Mutations in a minibinder designed against a TetR/AcrR family transcriptional regulator from Enterocloster aldenensis

Target sequence: MSDELYSNVLNDIVAILNEDTALSIDKKIHEIMHAFIMGLCGEPEMVKAIMYSGINVIFANNSDNSTPNNPGISMLDNIFAVGIAQNVFKPNIANTSWMIISALLGFTISLIDNQLHLTDNFNQLVDDFVQILLGGILQ

Starting binder, 87 residues: SAEEIAKAVVELARENKGDPQGTMQKLSEYISKTVEKIKEKADDDDDDDDDDDEVEEILVILLAAAFAGFIFELRSKYREYKRRHHH

A model of the two together, with the target as the first chain:
């Protein structure tokens, strides 16, 4: 099996970069989060295994987590700081990337567990959730 | 320069496909360096409006790279989980 899931997200990055300037930054961020959920829903067995096996993807593997050690969380917090400085993100989301990832993963596992990712309404559900989430993030 | 950053991220992911831990570390380092460059530019008091548009494009690219990197990390952890639970 190839790493098609990772390659598909990278291809979405390239597509975003090649699009005409007609898309606002808000819509580009929406598409990124939408693609993240879609990518995970394309690997339902991976998502189930991660969420139910005790694999910790946000914090260091210990019971007394005081701060995240995950490099993915650190990268996102750094990027959020830039977005806050650019007035793209609300200032009160500083250091909240772990909450945002938790929301995205929680929604994703709920879709998978209820087979909603296999329904005609799937894309609309993802779009609606991303809109709700970004309502608390975008300035 | 945003197009150059996008190409660098894609190349970094392809170049390190067989080393998931190394890929995540290199991506994290690249993002940190890019963020530091943006901060230095903002502190310069040049305040060029063209720079703000470039920074927004860079923000989108970095965000996409970080989310893609997170999925890559999840897939790496899943392969390890499968190895430990092989029939």
């Amino acid at each position: 099996m190839s790493d098609e899931l990772y390659s598909n997200v990278l291809n979405d990055i390239v597509a975003i970069l090649n699009e005409d300037t007609a898309l606002s930054i808000d819509k580009k961020i929406h598409e990124i989060m939408h693609a993240f959920i879609m990518g995970l829903c394309g690997e339902p067995e991976m998502v189930k295994a991660i969420m139910y096996s005790g694999i910790n993807v946000i914090f260091a593997n210990n019971s007394d987590n005081s701060t995240p050690n995950n490099p993915g969380i650190s990268m996102l917090d750094n990027i959020f700081a830039v977005g806050i400085a650019q007035n793209v993100f609300k200032p009160n989301i500083a250091n909240t990337s772990w909450m945002i990832i938790s929301a995205l993963l929680g929604f994703t596992i709920s879709l998978i567990d209820n087979q909603l990712h296999l329904t005609d309404n799937f894309n609309q559900l993802v779009d609606d959730f991303v809109q709700i989430l970004l309502g608390g993030i975008l300035q | 320069s945003a197009e150059e950053i996008a190409k660098a991220v894609v190349e970094l992911a392809r170049e390190n496909k067989g080393d998931p831990q190394g890929t995540m570390q290199k991506l994290s380092e690249y993002i940190s360096k890019t963020v530091e460059k943006i901060k230095e530019k903002a502190d310069d008091d040049d305040d060029d409006d063209d720079d703000d548009d470039e920074v927004e494009e860079i923000l989108v690219i970095l965000l996409a790279a970080a989310f893609a990197g997170f999925i890559f990390e999840l897939r790496s952890k899943y392969r390890e989980y499968k190895r430990r639970h092989h029939h």

The site is mostly helical and largely hydrophobic. The binder's third helix runs from target Ile25 and Gln86, past Ile32 and Phe36, to Met46 and Ile55. Its second helix lies against target Met75, Ile79 and Val82, and its first meets target Tyr6. All structures and effects on binding here are a model's predictions, plausible but never measured. Every mutation is in the binder, and each design is compared with the parent sequence, the best found up to that point.

(1) With A64M, A65F and Y81L, the binder is predicted to bind worse. Binder Met64 keeps the alanine's contacts with target Ile13 and Ile32 and adds Ile16, while the new Phe65 also reaches Ile13. Binder Leu81, however, loses target Ile55, and binder Leu27 and Ser28 come away from target Met75. The added bulk may shift the binder on the site, although no single mutation can be blamed. The starting binder remains the parent sequence.

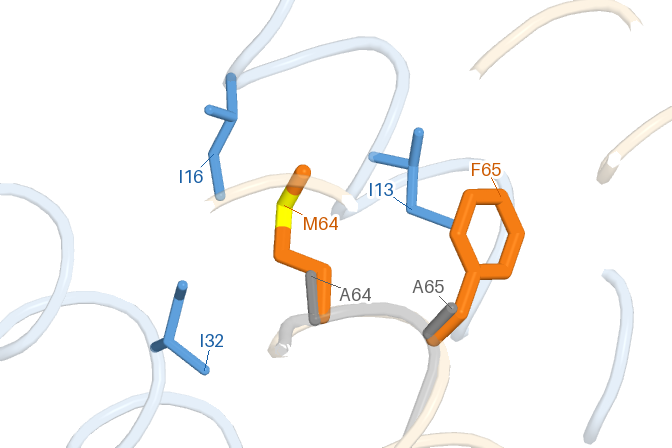
A64M and A65F beside target Ile13, Ile16 and Ile32, with old side chains in gray, new ones in orange and target residues in blue. These views use one predicted model apiece and draw its polar contacts as dashes; the discussion ignores those that don't recur across predictions.

(2) S28D and L74A leave the modelled interface about as good as before. Binder Asp28 rests on target Met75, as the serine did. Binder Ala74 retains target Met46 but is too short to reach Ile50 and Val57, suggesting that this hydrophobic patch need not be completely filled. Neither mutation is kept.

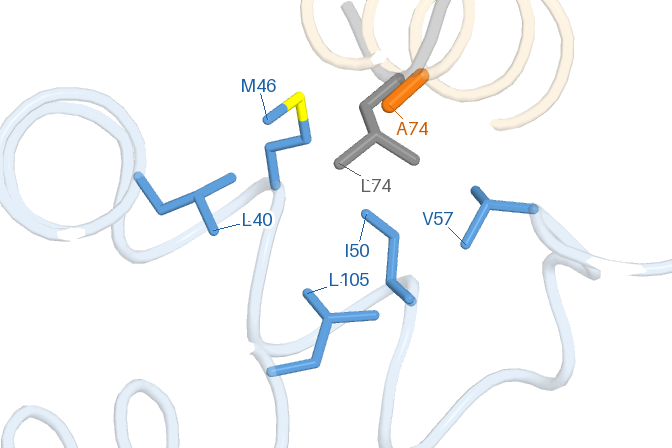
L74A with target Met46, Ile50 and Val57.

(3) The design carrying L27A, L63M and Y81F is less likely to bind, by the model. Binder Ala27 only grazes target Met75, which the leucine covered. Binder Met63 exchanges target Ile32 and gains Phe89, and binder Phe81 loses target Ala49. Thinner hydrophobic packing in several places may account for the result, and the parent sequence stands.

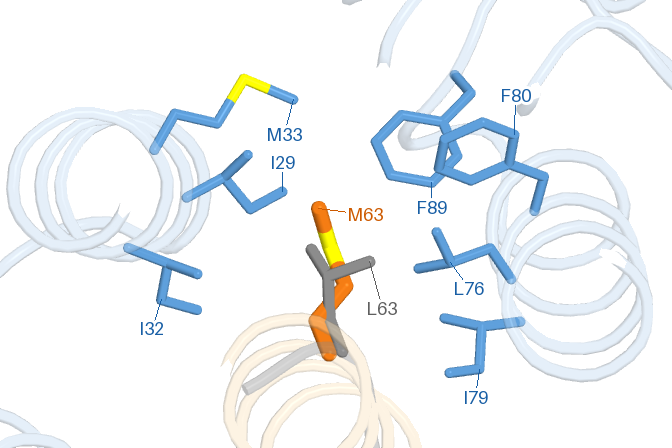
L63M among target Ile29, Ile32, Ile79 and Phe89.

(4) A42L, V55I and E56D give what is expected to be a stronger binder. Binder Asp56, shorter than the glutamate, stays on target Ile25, gives up Val88 and forms a hydrogen bond to Gln86. Binder Ile55 lies against that same glutamine, as the valine did, and Leu42 brushes target Ala85 and Gln86 where alanine made no steady contact. Elsewhere, binder Ser32 gains a hydrogen bond to target Asn78. The mutations converge on target Gln86, whose amide suits a carboxylate partner, but their contributions cannot be separated. This design becomes the parent sequence.

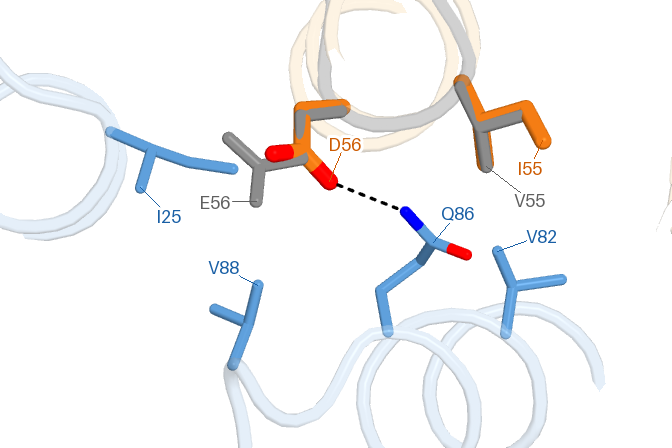
E56D and V55I near target Ile25, Val82, Gln86 and Val88.

(5) After V60I, I71V and L74K, predicted binding is essentially unchanged. Binder Ile60 adds target Ile29 and Ile32 to the valine's partners, Ile25 and Lys28, and binder Val71 touches target Leu40 as well as Phe36. Binder Lys74 loses target Met46 and Val57 but keeps Ile50 and forms a hydrogen bond to Asn56. Its flexible chain can presumably lie along the patch while the charged tip finds a polar partner. The mutations are dropped.

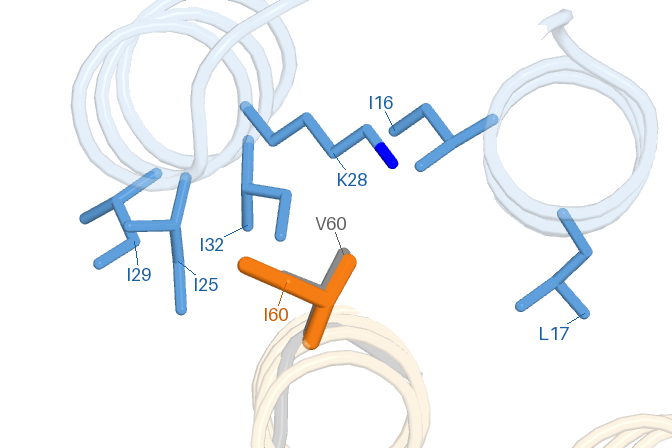
V60I with target Ile25, Lys28, Ile29 and Ile32.

(6) With K17P and K39L, the modelled interaction gets stronger. Binder Leu39 settles against target Ala81, where the lysine had no steady contact. In the binder's first loop, Pro17 gives up the lysine's contact with target Asp3 and just skims Ser2. Binder Glu73 regains a hydrogen bond to target Asn70, while Ser32 loses its bond to target Asn78. A nonpolar side chain suits the small hydrophobic Ala81, and proline may stiffen the loop, so either mutation could be responsible. Both are carried forward in the new parent sequence.

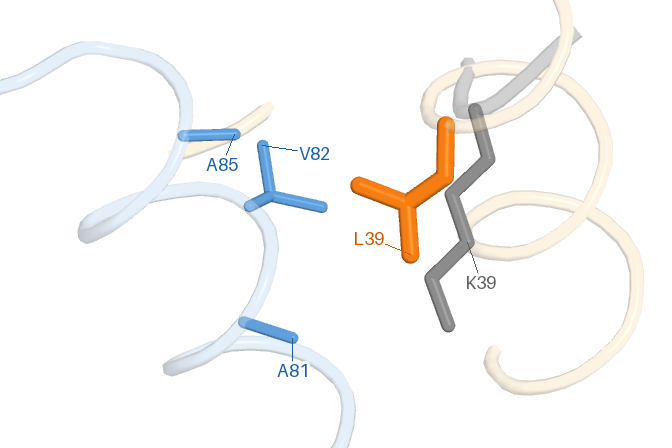
K39L facing target Ala81, Val82 and Ala85.

(7) A6F, F70H and Y78V make the design far less likely to bind, by the model. No reliable complex is predicted, so only the old contacts offer clues. Binder Phe70 sat among target Phe36, Val57, Gly72 and Ile101, a nonpolar setting probably ill suited to histidine. Valine is much smaller than binder Tyr78, which covered target Glu45, Met46 and Ala49, and phenylalanine at binder position 6 may crowd target Ile13 and Leu17. The parent sequence is retained.

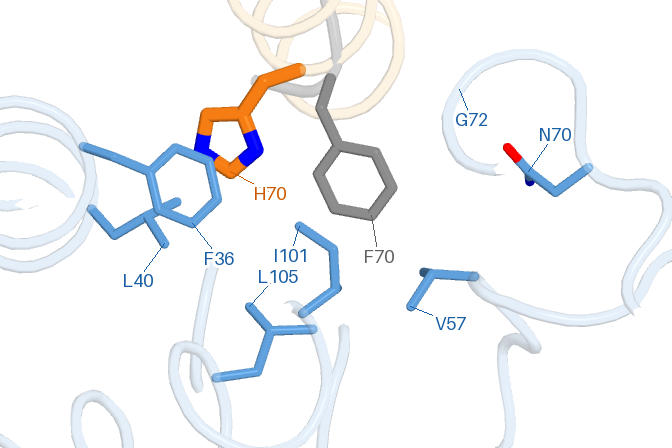
F70H, overlaid on the parent's pose, with target Phe36, Val57, Gly72 and Ile101.

(8) Combining S32F, L42F and L74H is predicted to weaken binding. Binder Phe32 makes as little contact with target Asn78 as the serine did, and Phe42 lies on target Ala85 and Gln86. Binder His74 forms a hydrogen bond to the backbone of target Val57 but loses Met46, while binder Phe70 slips off target Val57 and Gly72. Since alanine and lysine were tolerated at binder position 74, the rigid ring may be an awkward fit, though the phenylalanines could also contribute. None is adopted.

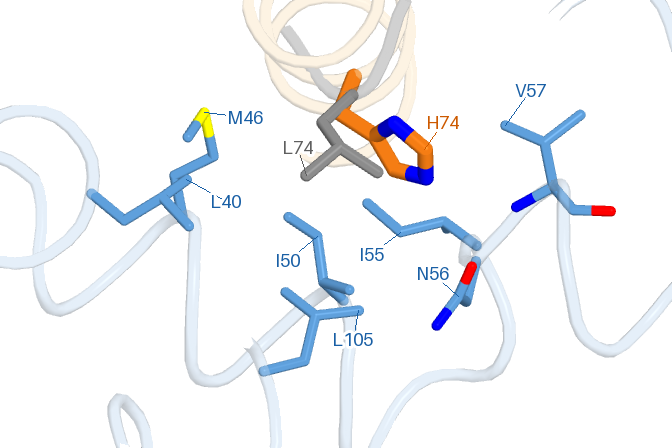
L74H beside target Met46, Ile50, Asn56 and Val57.

(9) V10I, I71K and L74F yield a design expected to be a much weaker binder. The model cannot place it with confidence. Binder Ile71 lay against target Phe36, so lysine would bring a charge into hydrophobic surroundings, and Phe74 again puts a ring into the space by target Met46 and Ile50. Either seems a likelier cause than the conservative change at binder Val10, which touched target Leu10. The parent sequence stays.

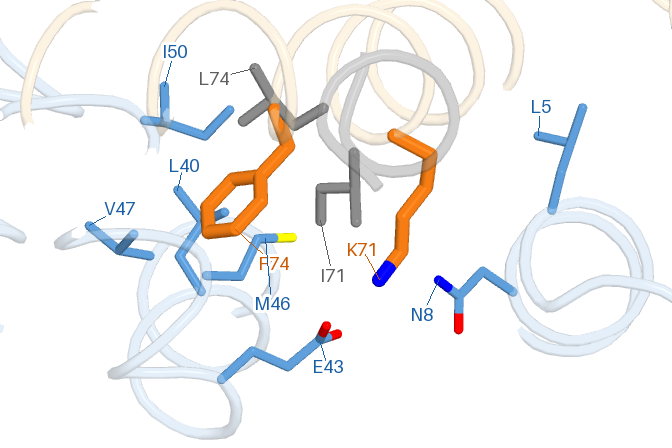
L74F and I71K, overlaid on the parent's pose, near target Leu40, Glu43, Met46 and Ile50.

(10) With V35I and F70D, the modelled interface deteriorates sharply. No dependable binding pose emerges. Isoleucine adds only a methylene to binder Val35, which contacted target Asn78 and Val82. Aspartate at binder position 70 replaces an aromatic ring with a charge beside target Phe36 and Ile101, and the cost of burying it is the more plausible explanation. The design is set aside.

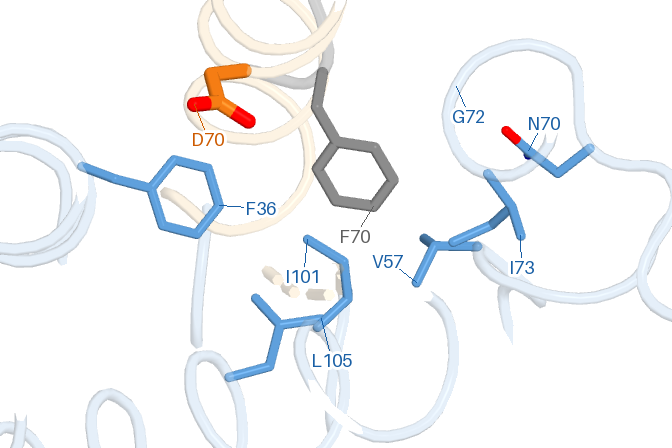
F70D, overlaid on the parent's pose, with target Phe36, Val57, Gly72 and Ile101.

(11) G18N, V60Y and Y81F are predicted to bind about as well as the parent sequence. Binder Tyr60 keeps target Lys28 and trades Ile25 for Leu17 and Ile32, and binder Glu57 gains a salt bridge to Lys28. Binder Asn18 scarcely reaches target Asp3. Binder Phe81 preserves the tyrosine's contacts with target Ala49, Ser53 and Ile55, so the hydroxyl appears dispensable. Nothing is carried forward.

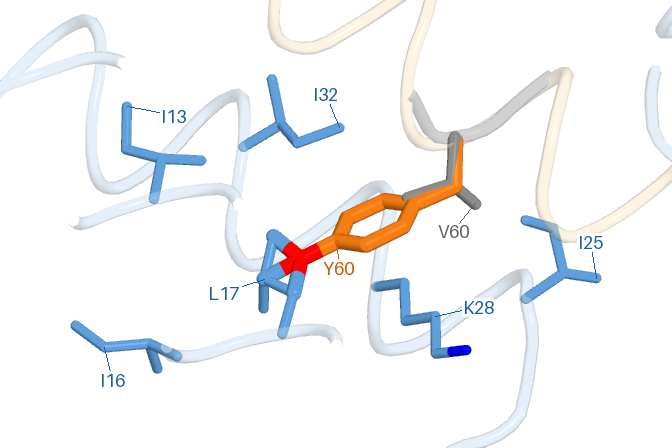
V60Y with target Leu17, Ile25, Lys28 and Ile32.

(12) For S32Q, L39M and A64S, the modelled interaction holds steady. Binder Gln32 remains at the fringe of target Asn78, and Ser64 loosens the alanine's contact with target Ile32. Binder Met39 lies on target Val82 and Ala85 instead of Ala81, which suggests that either nonpolar side chain can serve here. The parent sequence is unchanged.

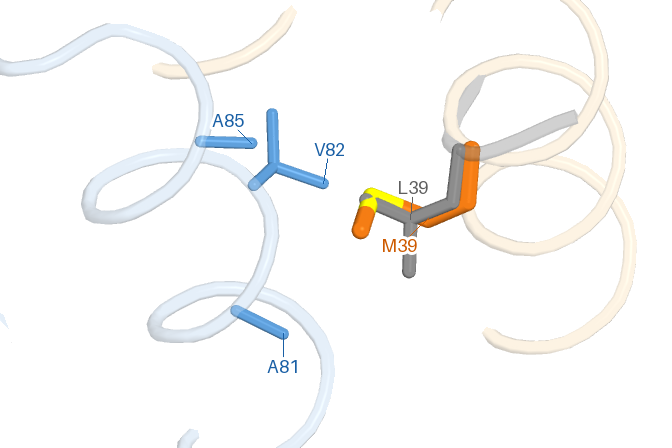
L39M next to target Ala81, Val82 and Ala85.

(13) R14I, V60L and A65W are expected to make a weaker binder. Binder Ile14 loses both the arginine's hydrogen bond to target Tyr6 and its packing there. Binder Leu60 keeps target Ile25 and Lys28. Binder Trp65 reaches target Tyr6 and Leu10, while binder Val10 loses Leu10. As in design 1, a large ring at binder position 65 may displace existing contacts, although the missing arginine could matter too. The mutations are discarded.

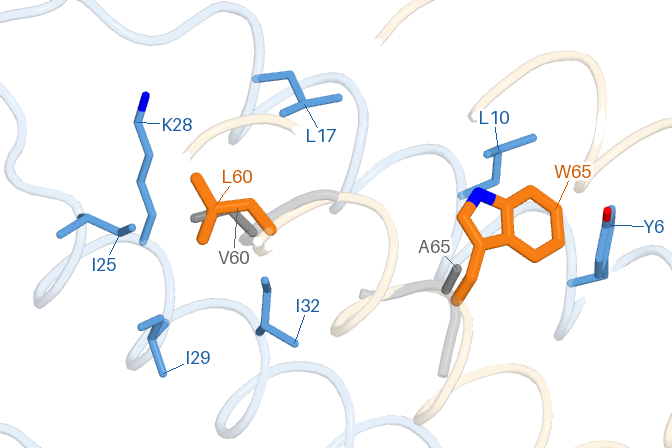
V60L and A65W with target Tyr6, Leu10, Ile25 and Lys28.

(14) I31V and D53E make no appreciable difference to predicted binding. Binder Val31 still contacts target Met75 and Ile79, so the smaller branched side chain seems sufficient. Binder position 53 has no steady target contact with either acid. The parent sequence is kept.

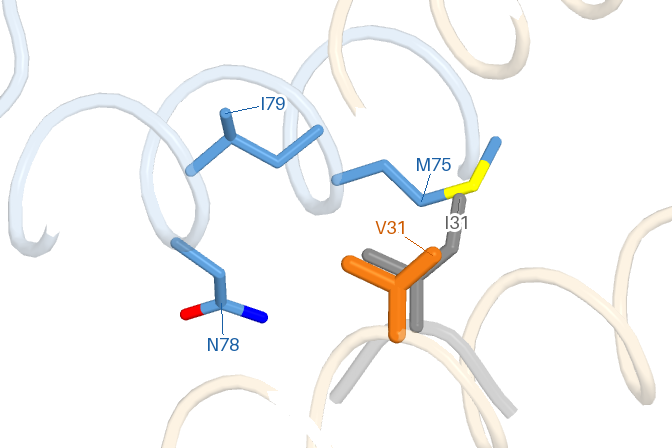
I31V against target Met75, Asn78 and Ile79.

(15) With V35A and F70M, the design is about as likely to bind as before, by the model. Binder Ala35 keeps target Asn78 but loses Val82. Binder Met70 gives up target Phe36 and Val57, retains Gly72 and Ile101, and adds Leu76. Set beside the histidine and aspartate designs, this suggests that the pocket needs a sizeable nonpolar side chain, which need not be aromatic. Neither mutation is taken up.

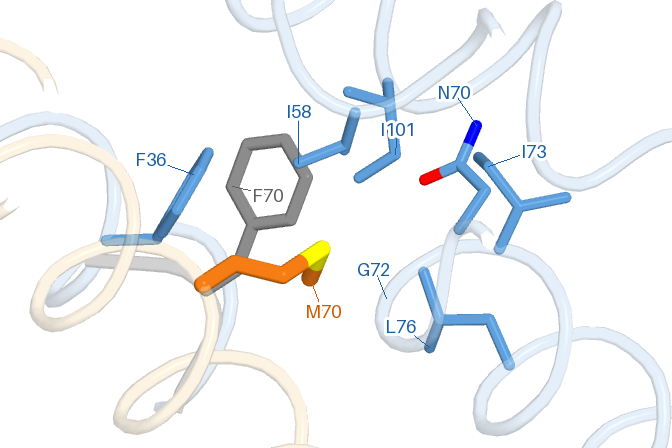
F70M among target Phe36, Gly72, Leu76 and Ile101.

(16) The design with F67K, A68E and F70Y is predicted to bind far worse. Its position on the target is uncertain. Binder Phe67 filled a hydrophobic pocket lined by target Ile32, Met33, Phe36, Leu76, Ile101 and Leu104, where a lysine charge would probably be costly. Binder Glu68 puts another charge where alanine met target Val9, and Tyr70 adds a hydroxyl to a nonpolar pocket. Their separate effects are unknown, and the parent sequence stands.

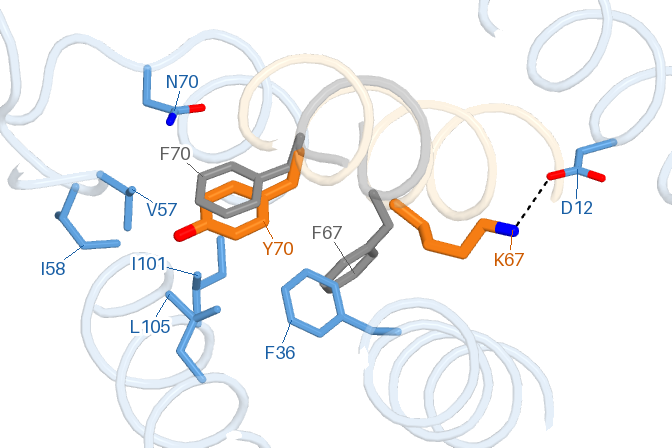
F70Y and F67K with target Phe36, Val57, Ile101 and Leu105.

(17) V35T, A64N and Y81L leave the modelled interaction at much the same strength. Binder Thr35, shaped like valine, keeps target Asn78 and Val82 and adds Ile79. Binder Asn64 touches target Asp12 as well as Ile32. Binder Leu81 again loses target Ile55, this time without an overall penalty, which points toward the bulky mutations at positions 64 and 65 as the problem in design 1. These changes are not retained.

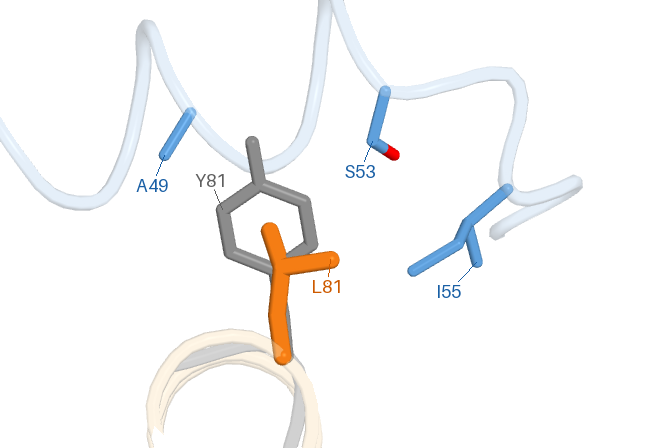
Y81L beside target Ala49, Ser53 and Ile55.

(18) Following F72L and E73V, the modelled interface neither improves nor deteriorates. Binder Leu72 contacts target Tyr6 in place of Leu5. Binder Val73 cannot make the glutamate's hydrogen bond to target Asn70, which therefore appears inessential. The parent sequence is again kept.

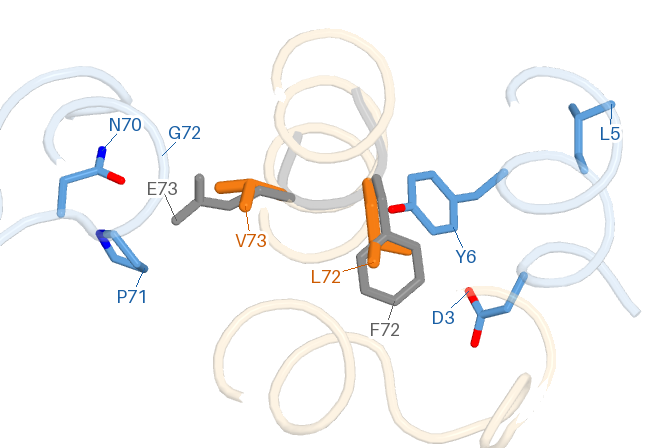
F72L and E73V near target Leu5, Tyr6 and Asn70.

The best binder overall is design 6, which carries K17P, K39L, A42L, V55I and E56D. It is predicted to bind better than the starting binder, and its interface is modelled with confidence.

Final binder sequence: SAEEIAKAVVELARENPGDPQGTMQKLSEYISKTVEKILEKLDDDDDDDDDDDEIDEILVILLAAAFAGFIFELRSKYREYKRRHHH

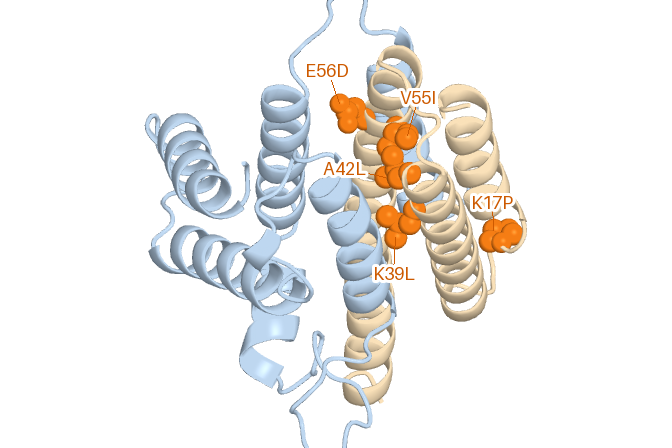
The final complex, with the target in pale blue, the binder in pale orange and side chains that differ from the start as orange spheres.

The predictions favor a hydrophobic face on the binder's third helix, centred on Phe67, Phe70 and Ile71 around target Phe36 and flanked by Leu59 and Leu63. Methionine is tolerated at binder position 70 and valine at 71. Every design with a polar or charged group at binder position 67, 70 or 71 is predicted to bind far worse, though each also carries other mutations.

At the edge formed by target Ala81 to Gln86, the model favors nonpolar side chains at binder positions 39, 42 and 55, with Asp56 hydrogen bonding to target Gln86. These gains come in combinations, one of which includes Pro17 in the binder's loop. Binder positions 35, 60 and 81 accept some variety, as do 64 and 74. The predictions argue, more tentatively, against large rings at binder positions 65 and 74 and against trimming binder Leu27 away from target Met75.